# Variants of a minibinder against a Desulfoluna P-loop hydrolase

The target is a P-loop containing nucleoside triphosphate hydrolase from Desulfoluna.

Target sequence: MSYIEALHLMRDPFADYVDEASFFPYTKLIETVALVRNLMEAPHNVVLITADPGGGKTLLLKQVLAADEESWSVCTLQLPTGGAPLRAYTMLRDDLPVIMVDDAHRLEPDALAALIKQTTDEGEPRQFQQVLLTGLPHTAALLDTLRHLVPGHEGIREVPLPPMGLGEMTTYLEGRLRSAGHQGELPLTDGQVMRIHVNSGGYPGAANAEAAKELAQEYAGAASTPSPRKGLLGRFFKR

Starting binder sequence: SRDRPPFRFRYSASQARKILRAKKRRGLTDVRVFLLDDDGKVLAEVTIDDALADEDDDENFLLEFPPR

Predicted complex (target, then binder):
């Protein structure tokens, strides 16, 4: 019996998906989305959102897009090298495009430089109102070497998305299970949640894999006890 | 510059026309416009005015921005 069947889920809550019907809020994500939205309304030429791989950049991007869902259009940025194009999003603000480019760590330095220069009025009018990027920490290091292309201390803003803390892990796991139709108490013990957090480092992508492992073992077969949960200090020691 | 490749965005026809109208209102006409086939290959370079006059929403355009 799979945990999907045992928990009466409509789908695997830990499959690699993110859609608009799915809401996986945790404190750092909510705060980071709010910061990015504020930076979009300010005169920053470039906003770079960074996270380690599996660190929730897709979750964050979906939440930012959802705030103005009808304003954003999907497009693609073609790479000069001929590789797979980058997913991008466009809206108009004051008759200039705002461009959001996902996975900007795939841009070569010259391409990144050319893109951010299009947010400035040096010699020619700018083509873009603002550029938002997602990327890896080394993308931030590269962008730091290019700061001179966008003058002013507010030209480029970097926004790291840190991993979840232990408390946030519980909220995240509850949210994913709920999005798949689960009702009631979290079907994971405090010890299992702690293992998921430790083994994932608090990264959402790794947490999905670790949660699926814990649940698969819990419901692996007839040799398992039918107990719904095991915890060390659960309900008895509420503090 | 001719020693760096330009960067290019692929848009649906409706998205491209919104952007091109906005750019025309601002006098920003240094973008190049290419009509794409169903496989994403360039069929022809077209003018901004040709792209705006074409009402076929099933088309896709590549907008090319010169590097600076």
């Amino acid at each position: 019996m799979s945990y999907i069947e045992a928990l009466h889920l409509m789908r695997d809550p830990f499959a690699d998906y993110v859609d608009e019907a799915s809401f996986f809020p945790y404190t750092k994500l909510i705060e980071t989305v709010a910061l990015v939205r504020n930076l979009m309304e300010a005169p920053h030429n470039v906003v770079l959102i960074t996270a380690d791989p599996g660190g929730g950049k897709t979750l964050l991007l979906k939440q930012v897009l959802a705030a103005d869902e009808e304003s954003w259009s999907v497009c693609t940025l073609q790479l000069p090298t001929g590789g797979a194009p980058l997913r991008a999003y466009t809206m108009l603000r004051d008759d200039l495009p705002v461009i959001m480019v996902d996975d900007a760590h795939r841009l070569e330095p010259d391409a990144l430089a050319a893109l951010i220069k299009q947010t400035t009025d040096e010699g020619e009018p700018r083509q873009f109102q603002q550029v938002l990027l997602t990327g890896l920490p080394h993308t931030a290091a590269l962008l730091d070497t290019l700061r001179h292309l966008v003058p002013g201390h507010e030209g480029i803003r970097e926004v790291p998305l840190p991993p979840m803390g232990l408390g946030e892990m519980t909220t995240y796991l509850e949210g994913r299970l709920r999005s798949a139709g689960h009702q009631g108490e979290l079907p994971l013990t405090d010890g299992q949640v702690m293992r998921i957090h430790v083994n994932s480092g608090g990264y959402p992508g790794a947490a999905n894999a670790e949660a699926a492992k814990e649940l698969a073992q819990e419901y692996a077969g007839a040799a398992s006890t039918p107990s719904p949960r095991k915890g060390l200090l659960g309900r008895f020691f509420k503090r | 510059s001719r020693d760096r490749p330009p960067f290019r965005f692929r848009y649906s026809a409706s998205q491209a026309r919104k952007i091109l109208r906005a750019k025309k209102r601002r006098g920003l006409t240094d973008v190049r416009v290419f009509l794409l086939d169903d496989d994403g290959k360039v069929l022809a370079e077209v003018t901004i005015d040709d792209a705006l006059a074409d009402e076929d929403d099933d088309e896709n355009f590549l907008l090319e921005f010169p590097p600076r």

All structures and outcomes described here are computed predictions, and none has been measured experimentally.

## 1. R26I

In the starting design, the first reference, R26 of helix 1 hydrogen-bonds to the backbone of target D94 and lies against D95 and L96. The R26I variant shows essentially unchanged predicted binding, and the reference stays. Isoleucine loses the hydrogen bond but still touches D95 and L96, suggesting that nonpolar contact suffices here.

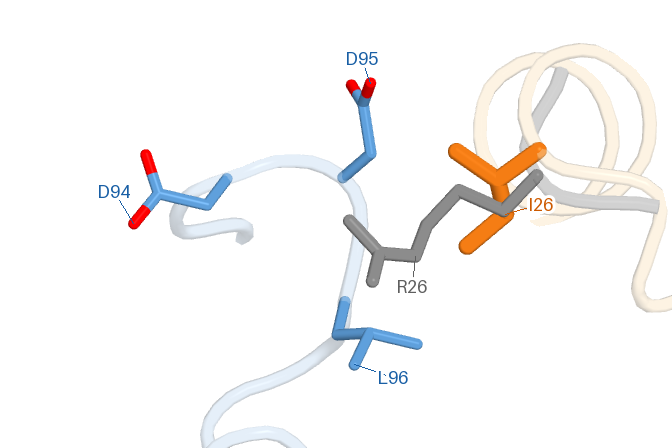
R26I beside target D94, D95 and L96, with the old side chain gray, the new one orange and target residues blue. The close-ups each come from a single predicted structure, whose polar contacts are dashed; the text follows the consensus of the predictions, so the two can differ.

## 2. R8E/R26E

Binder R8, in strand 1, pairs its backbone with target Q78 and rests against that residue, while R26 meets target D94–L96. Compared with the reference, this variant's predicted binding is worse. E8 keeps only the backbone pairing, E26 has no stable contact, and the binder shifts. Repulsion between E26 and target D95 may contribute, although the edits are not separated.

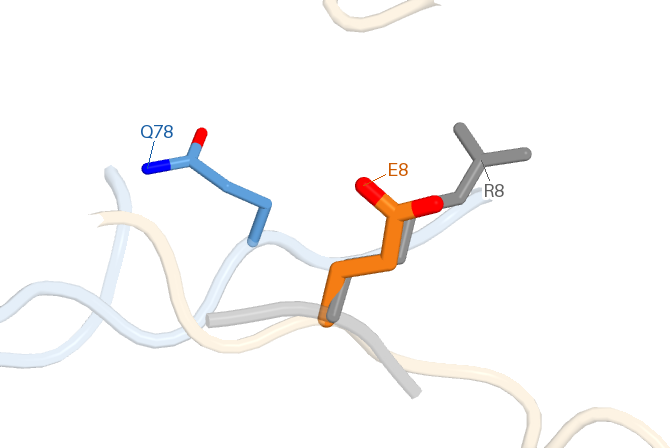
R8E beside target Q78.

## 3. K18L/F65H

Binder K18, in helix 1, only grazes target L92, whereas F65, in strand 4, sits against target Q127 and F128. The variant's affinity is estimated to be far lower than that of the reference. No reliable bound arrangement emerges. Placing a more polar ring beside F128 is a plausible cause, but K18L cannot be excluded.

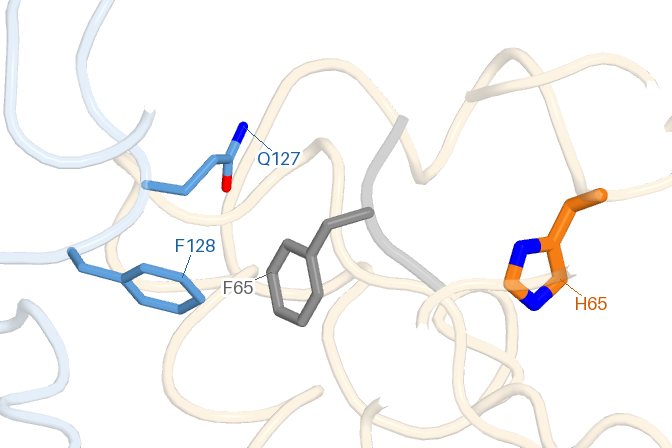
F65H overlaid on the reference pose, with target Q127 and F128.

## 4. F7Q/R26W

Binder F7, in strand 1, touches target F128 and the helical residues A114, L115 and Q118; R26 contacts target D94–L96. Introducing F7Q/R26W is predicted to lower binding sharply. The binder cannot be placed with confidence, so its new contacts are unknown. Polar glutamine probably suits the largely hydrophobic patch poorly, and the bulky tryptophan may add to the cost.

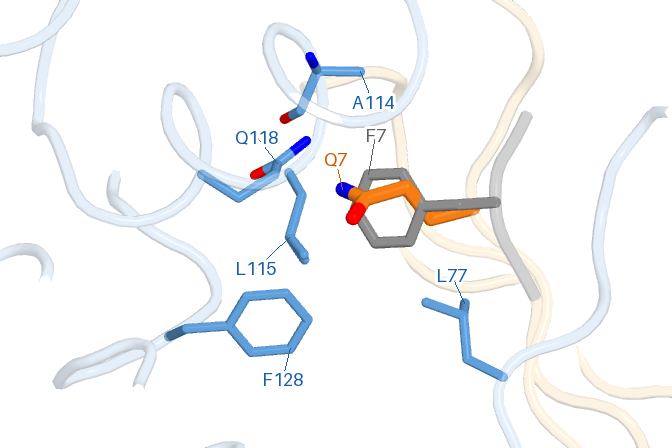
F7Q overlaid on the reference pose, with target L77, A114, L115, Q118 and F128.

## 5. R25L/L28F

Binder R25, in helix 1, forms a salt bridge with target D95, and loop residue L28 leans on target P125. In the model, R25L/L28F renders the binder much less potent at binding. F28 still meets P125, but L25 makes no lasting contact, and binder K23 loses its hydrogen bond to the target Q127 backbone. The missing salt bridge is a likely cause, though the larger residue at 28 could also matter.

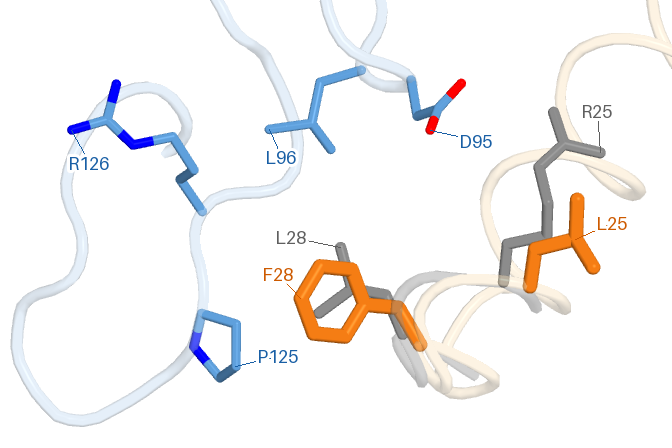
R25L/L28F with target D95, L96, P125 and R126.

## 6. Q15L/R26M

Both edits fall in binder helix 1, where Q15 touches target S73 and R26 meets target D94–L96. The variant shows about the same predicted binding as the reference and is not retained. L15 reaches target T90 as well as S73, while M26 keeps the packing on D95 and L96 without the hydrogen bond. As in step 1, that bond appears dispensable.

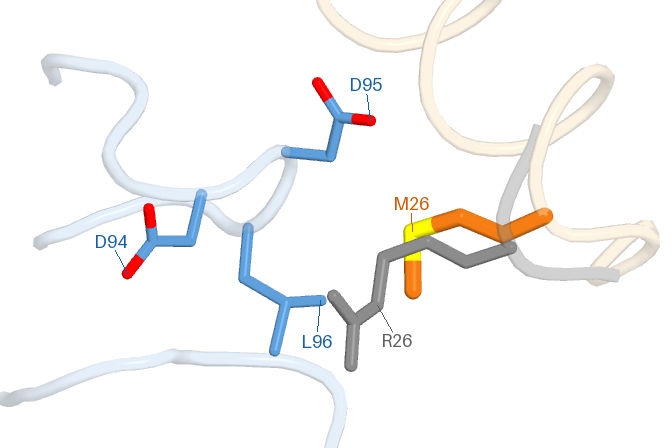
R26M with target D94, D95 and L96.

## 7. Y11D/R68E

Binder Y11, in strand 1, lies on target strand residues C75 and T90. The binder's terminal R68 hydrogen-bonds to the backbones of target K117, T120, E122 and E124. Against the reference, the variant's modelled binding is judged far worse. D11 still touches C75 and hydrogen-bonds to target S73 and T90, but E68 scarcely reaches E124. The new polar contacts apparently cannot offset the combined loss of the aromatic ring and the arginine network.

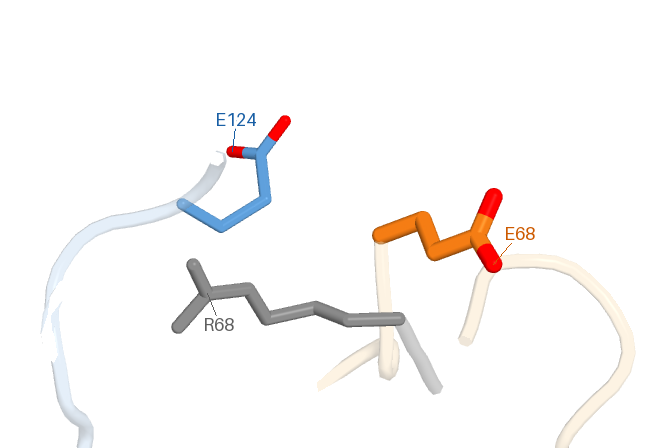
R68E near target E124, with the earlier binder overlaid on the new pose.

## 8. R4V

Binder R4, in the N-terminal loop, holds its positive charge close to that of target K117. The R4V variant's affinity is estimated to be higher, and it becomes the reference. V4 settles against target A114, and binder Y11 gains a hydrogen bond to target T90, although binder F7 and K23 lose some contacts. Relief of charge repulsion, together with the new nonpolar contact, probably explains the gain.

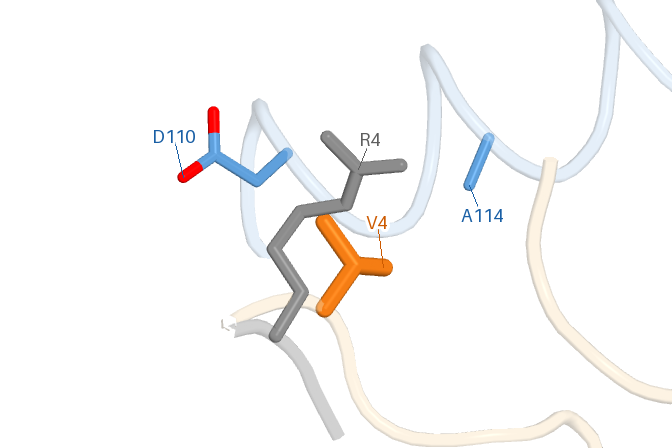
R4V with target D110 and A114.

## 9. Y11E/R25K

Binder Y11 now touches target C75 and T90 and hydrogen-bonds to the latter, while R25 pairs with target D95. Introducing Y11E/R25K is expected to lower binding. K25 preserves the salt bridge, and E11 keeps the C75 contact and the hydrogen bond but no longer packs against T90. Together with step 7, this suggests that these target strands prefer a ring to a carboxylate, though neither step isolates position 11.

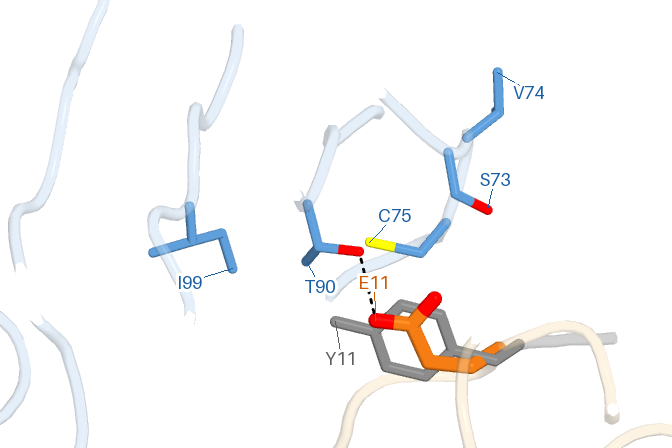
Y11E with target S73, V74, C75, T90 and I99.

## 10. R10H

Binder R10, in strand 1, pairs backbone to backbone with target T76. Set against the reference, the R10H variant's computed binding is worse. H10 retains that pairing and no contact is lost elsewhere, so the contacts do not clearly explain the result.

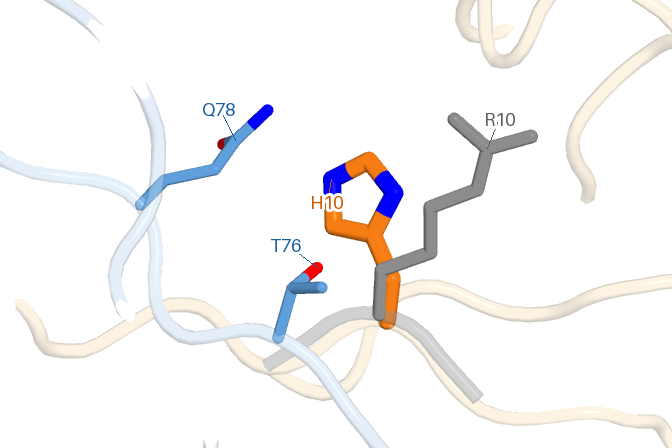
R10H with target T76 and Q78.

## 11. N60S

Binder N60, in strand 4, has no persistent contact with the target. The N60S variant's affinity is estimated to be close to that of the reference, which stays in place. S60 likewise makes no stable contact, consistent with a position that contributes little to the interface.

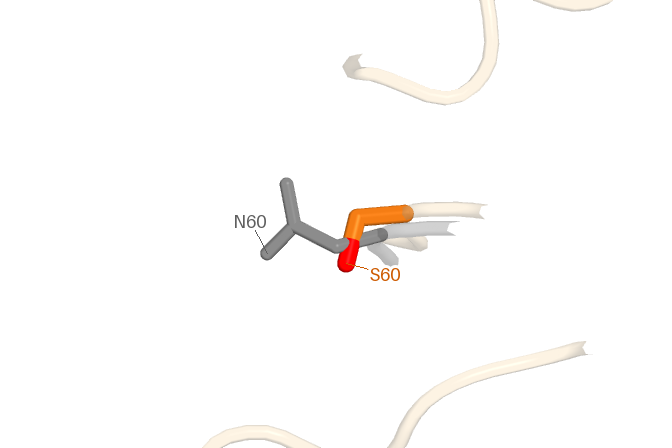
N60S, with no target residue near enough to be drawn.

## 12. Q15Y/R68Q

Binder Q15 touches target S73, and R68 in this reference hydrogen-bonds to the backbones of target K117, T120 and E122. Q15Y/R68Q is predicted to render the binder less potent at binding. Y15 adds packing and a backbone hydrogen bond at target T90, which binder I19 ceases to touch. Q68 rests against target K117, Q118 and E124 without the arginine's hydrogen bonds. Their uncompensated loss may explain the decline, as may crowding by Y15.

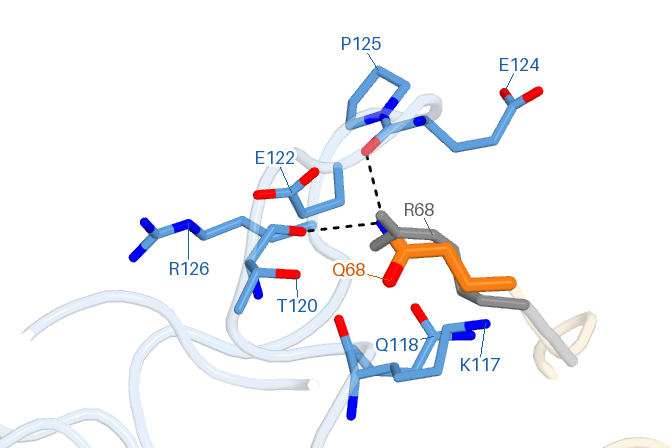
R68Q with target K117, Q118, T120, E122 and E124.

## 13. V4L/R68D

Binder V4 touches target A114, while R68 engages the backbones of target K117, T120 and E122. The variant shows roughly unchanged predicted binding and is not carried forward. L4 spreads across target D110, A113, A114 and K117, and D68 exchanges the backbone bonds for a salt bridge with K117. R68 thus seems replaceable when other contacts compensate, although each edit's share is unknown.

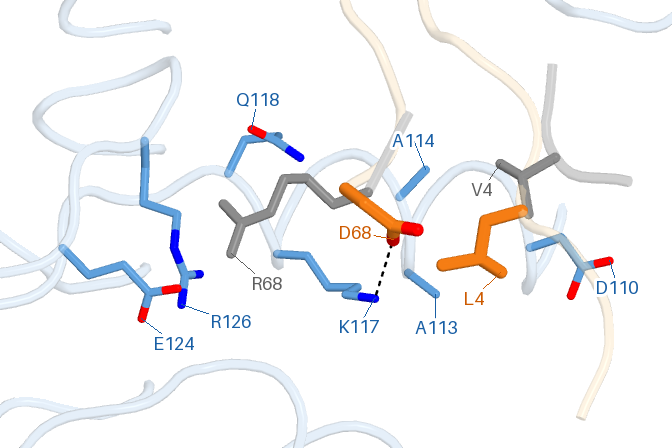
V4L/R68D with target D110, A113, A114, K117, Q118 and E124.

## 14. F7L/F65Y

Binder F7 now contacts target L77, A114 and L115, and F65 contacts target Q127 and F128. Relative to the reference, the variant's modelled binding is judged better, and both edits join R4V in the new reference. L7 fits against A114, L115 and F128, Y65 keeps the contacts of phenylalanine, and binder P5 reaches target D110. Unlike the edits in steps 3 and 4, these preserve a hydrophobic residue at 7 and a six-membered ring at 65. That may explain why they are accommodated, but neither alone can be credited with the gain.

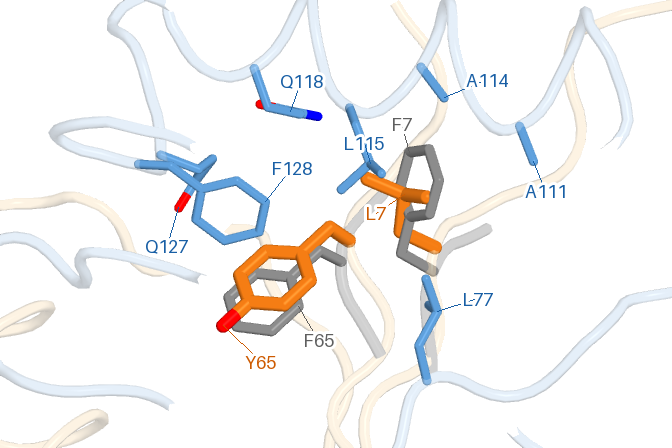
F7L/F65Y with target L77, A114, L115, Q127 and F128.

## 15. P5G/R26W

Binder loop residue P5 touches target P80 and D110, and R26 still meets target D94–L96. The variant's affinity is estimated to be lower than that of the reference. G5 only brushes target A114, while W26 touches and hydrogen-bonds to D95 but loses D94 and L96. Glycine may loosen the loop as well as remove packing, and tryptophan may fit less well than isoleucine or methionine.

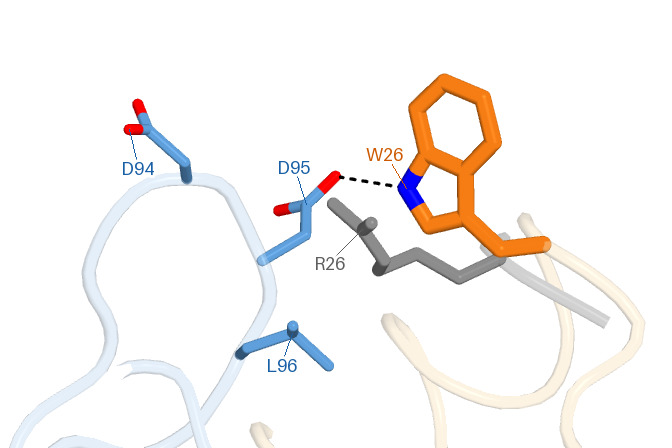
R26W with target D94, D95 and L96.

## 16. V4E/K23Y

Binder V4 rests on target A114, and K23, in helix 1, hydrogen-bonds to the backbone and side chain of target Q127. Introducing V4E/K23Y is predicted to raise binding, and the variant becomes the reference. E4 lies along target A113, A114 and K117 and forms a salt bridge with K117. Y23 keeps the backbone bond and packs against target L96, P97 and Q127, while binder R68 gains a salt bridge with target E124. Both charge complementarity and broader aromatic contact could contribute.

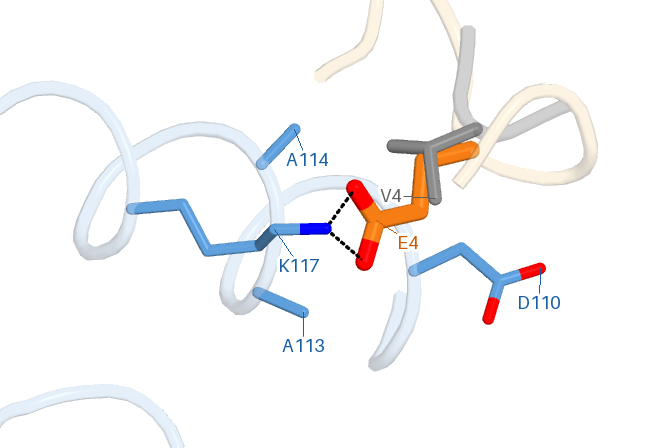
V4E with target D110, A113, A114 and K117.

## Final design and interface preferences

The best design carries R4E/F7L/K23Y/F65Y relative to the start. Its predicted binding is far better than that of the starting design, and its interface is modelled with confidence.

Final binder sequence: SRDEPPLRFRYSASQARKILRAYKRRGLTDVRVFLLDDDGKVLAEVTIDDALADEDDDENFLLEYPPR

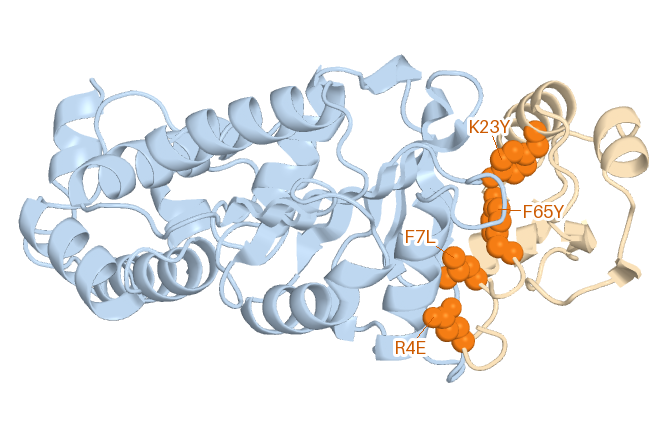
The final complex, with the target pale blue, the binder pale orange and side chains that differ from the start as orange spheres.

The predictions favor a binder whose strand 1 pairs with target Q78 and T76 through the backbones of R8 and R10. Around this pairing, binder L7 and F9 cover the hydrophobic surface of target L77, I99, A114, L115 and F128, and an aromatic residue at 11 covers C75 and T90. Binder position 65 suits phenylalanine or tyrosine against target Q127 and F128. Position 4 suits an acidic or aliphatic side chain near target K117, followed by proline at 5.

In binder helix 1, the favored arrangement has tyrosine at 23 against target L96, P97 and Q127, a positive charge at 25 for target D95, and arginine, isoleucine or methionine at 26. Arginine at 68 engages the backbone of the target's K117–E124 segment; aspartate is tolerated there in combination with L4.

The predictions argue against arginine at 4 and histidine at 10. On the evidence of paired edits only, they also disfavor glycine at 5, glutamine at 7, histidine at 65, acidic residues at 8, 11 or 26, tryptophan at 26, loss of the charge at 25, and removal of the R68 hydrogen bonds without compensating contacts.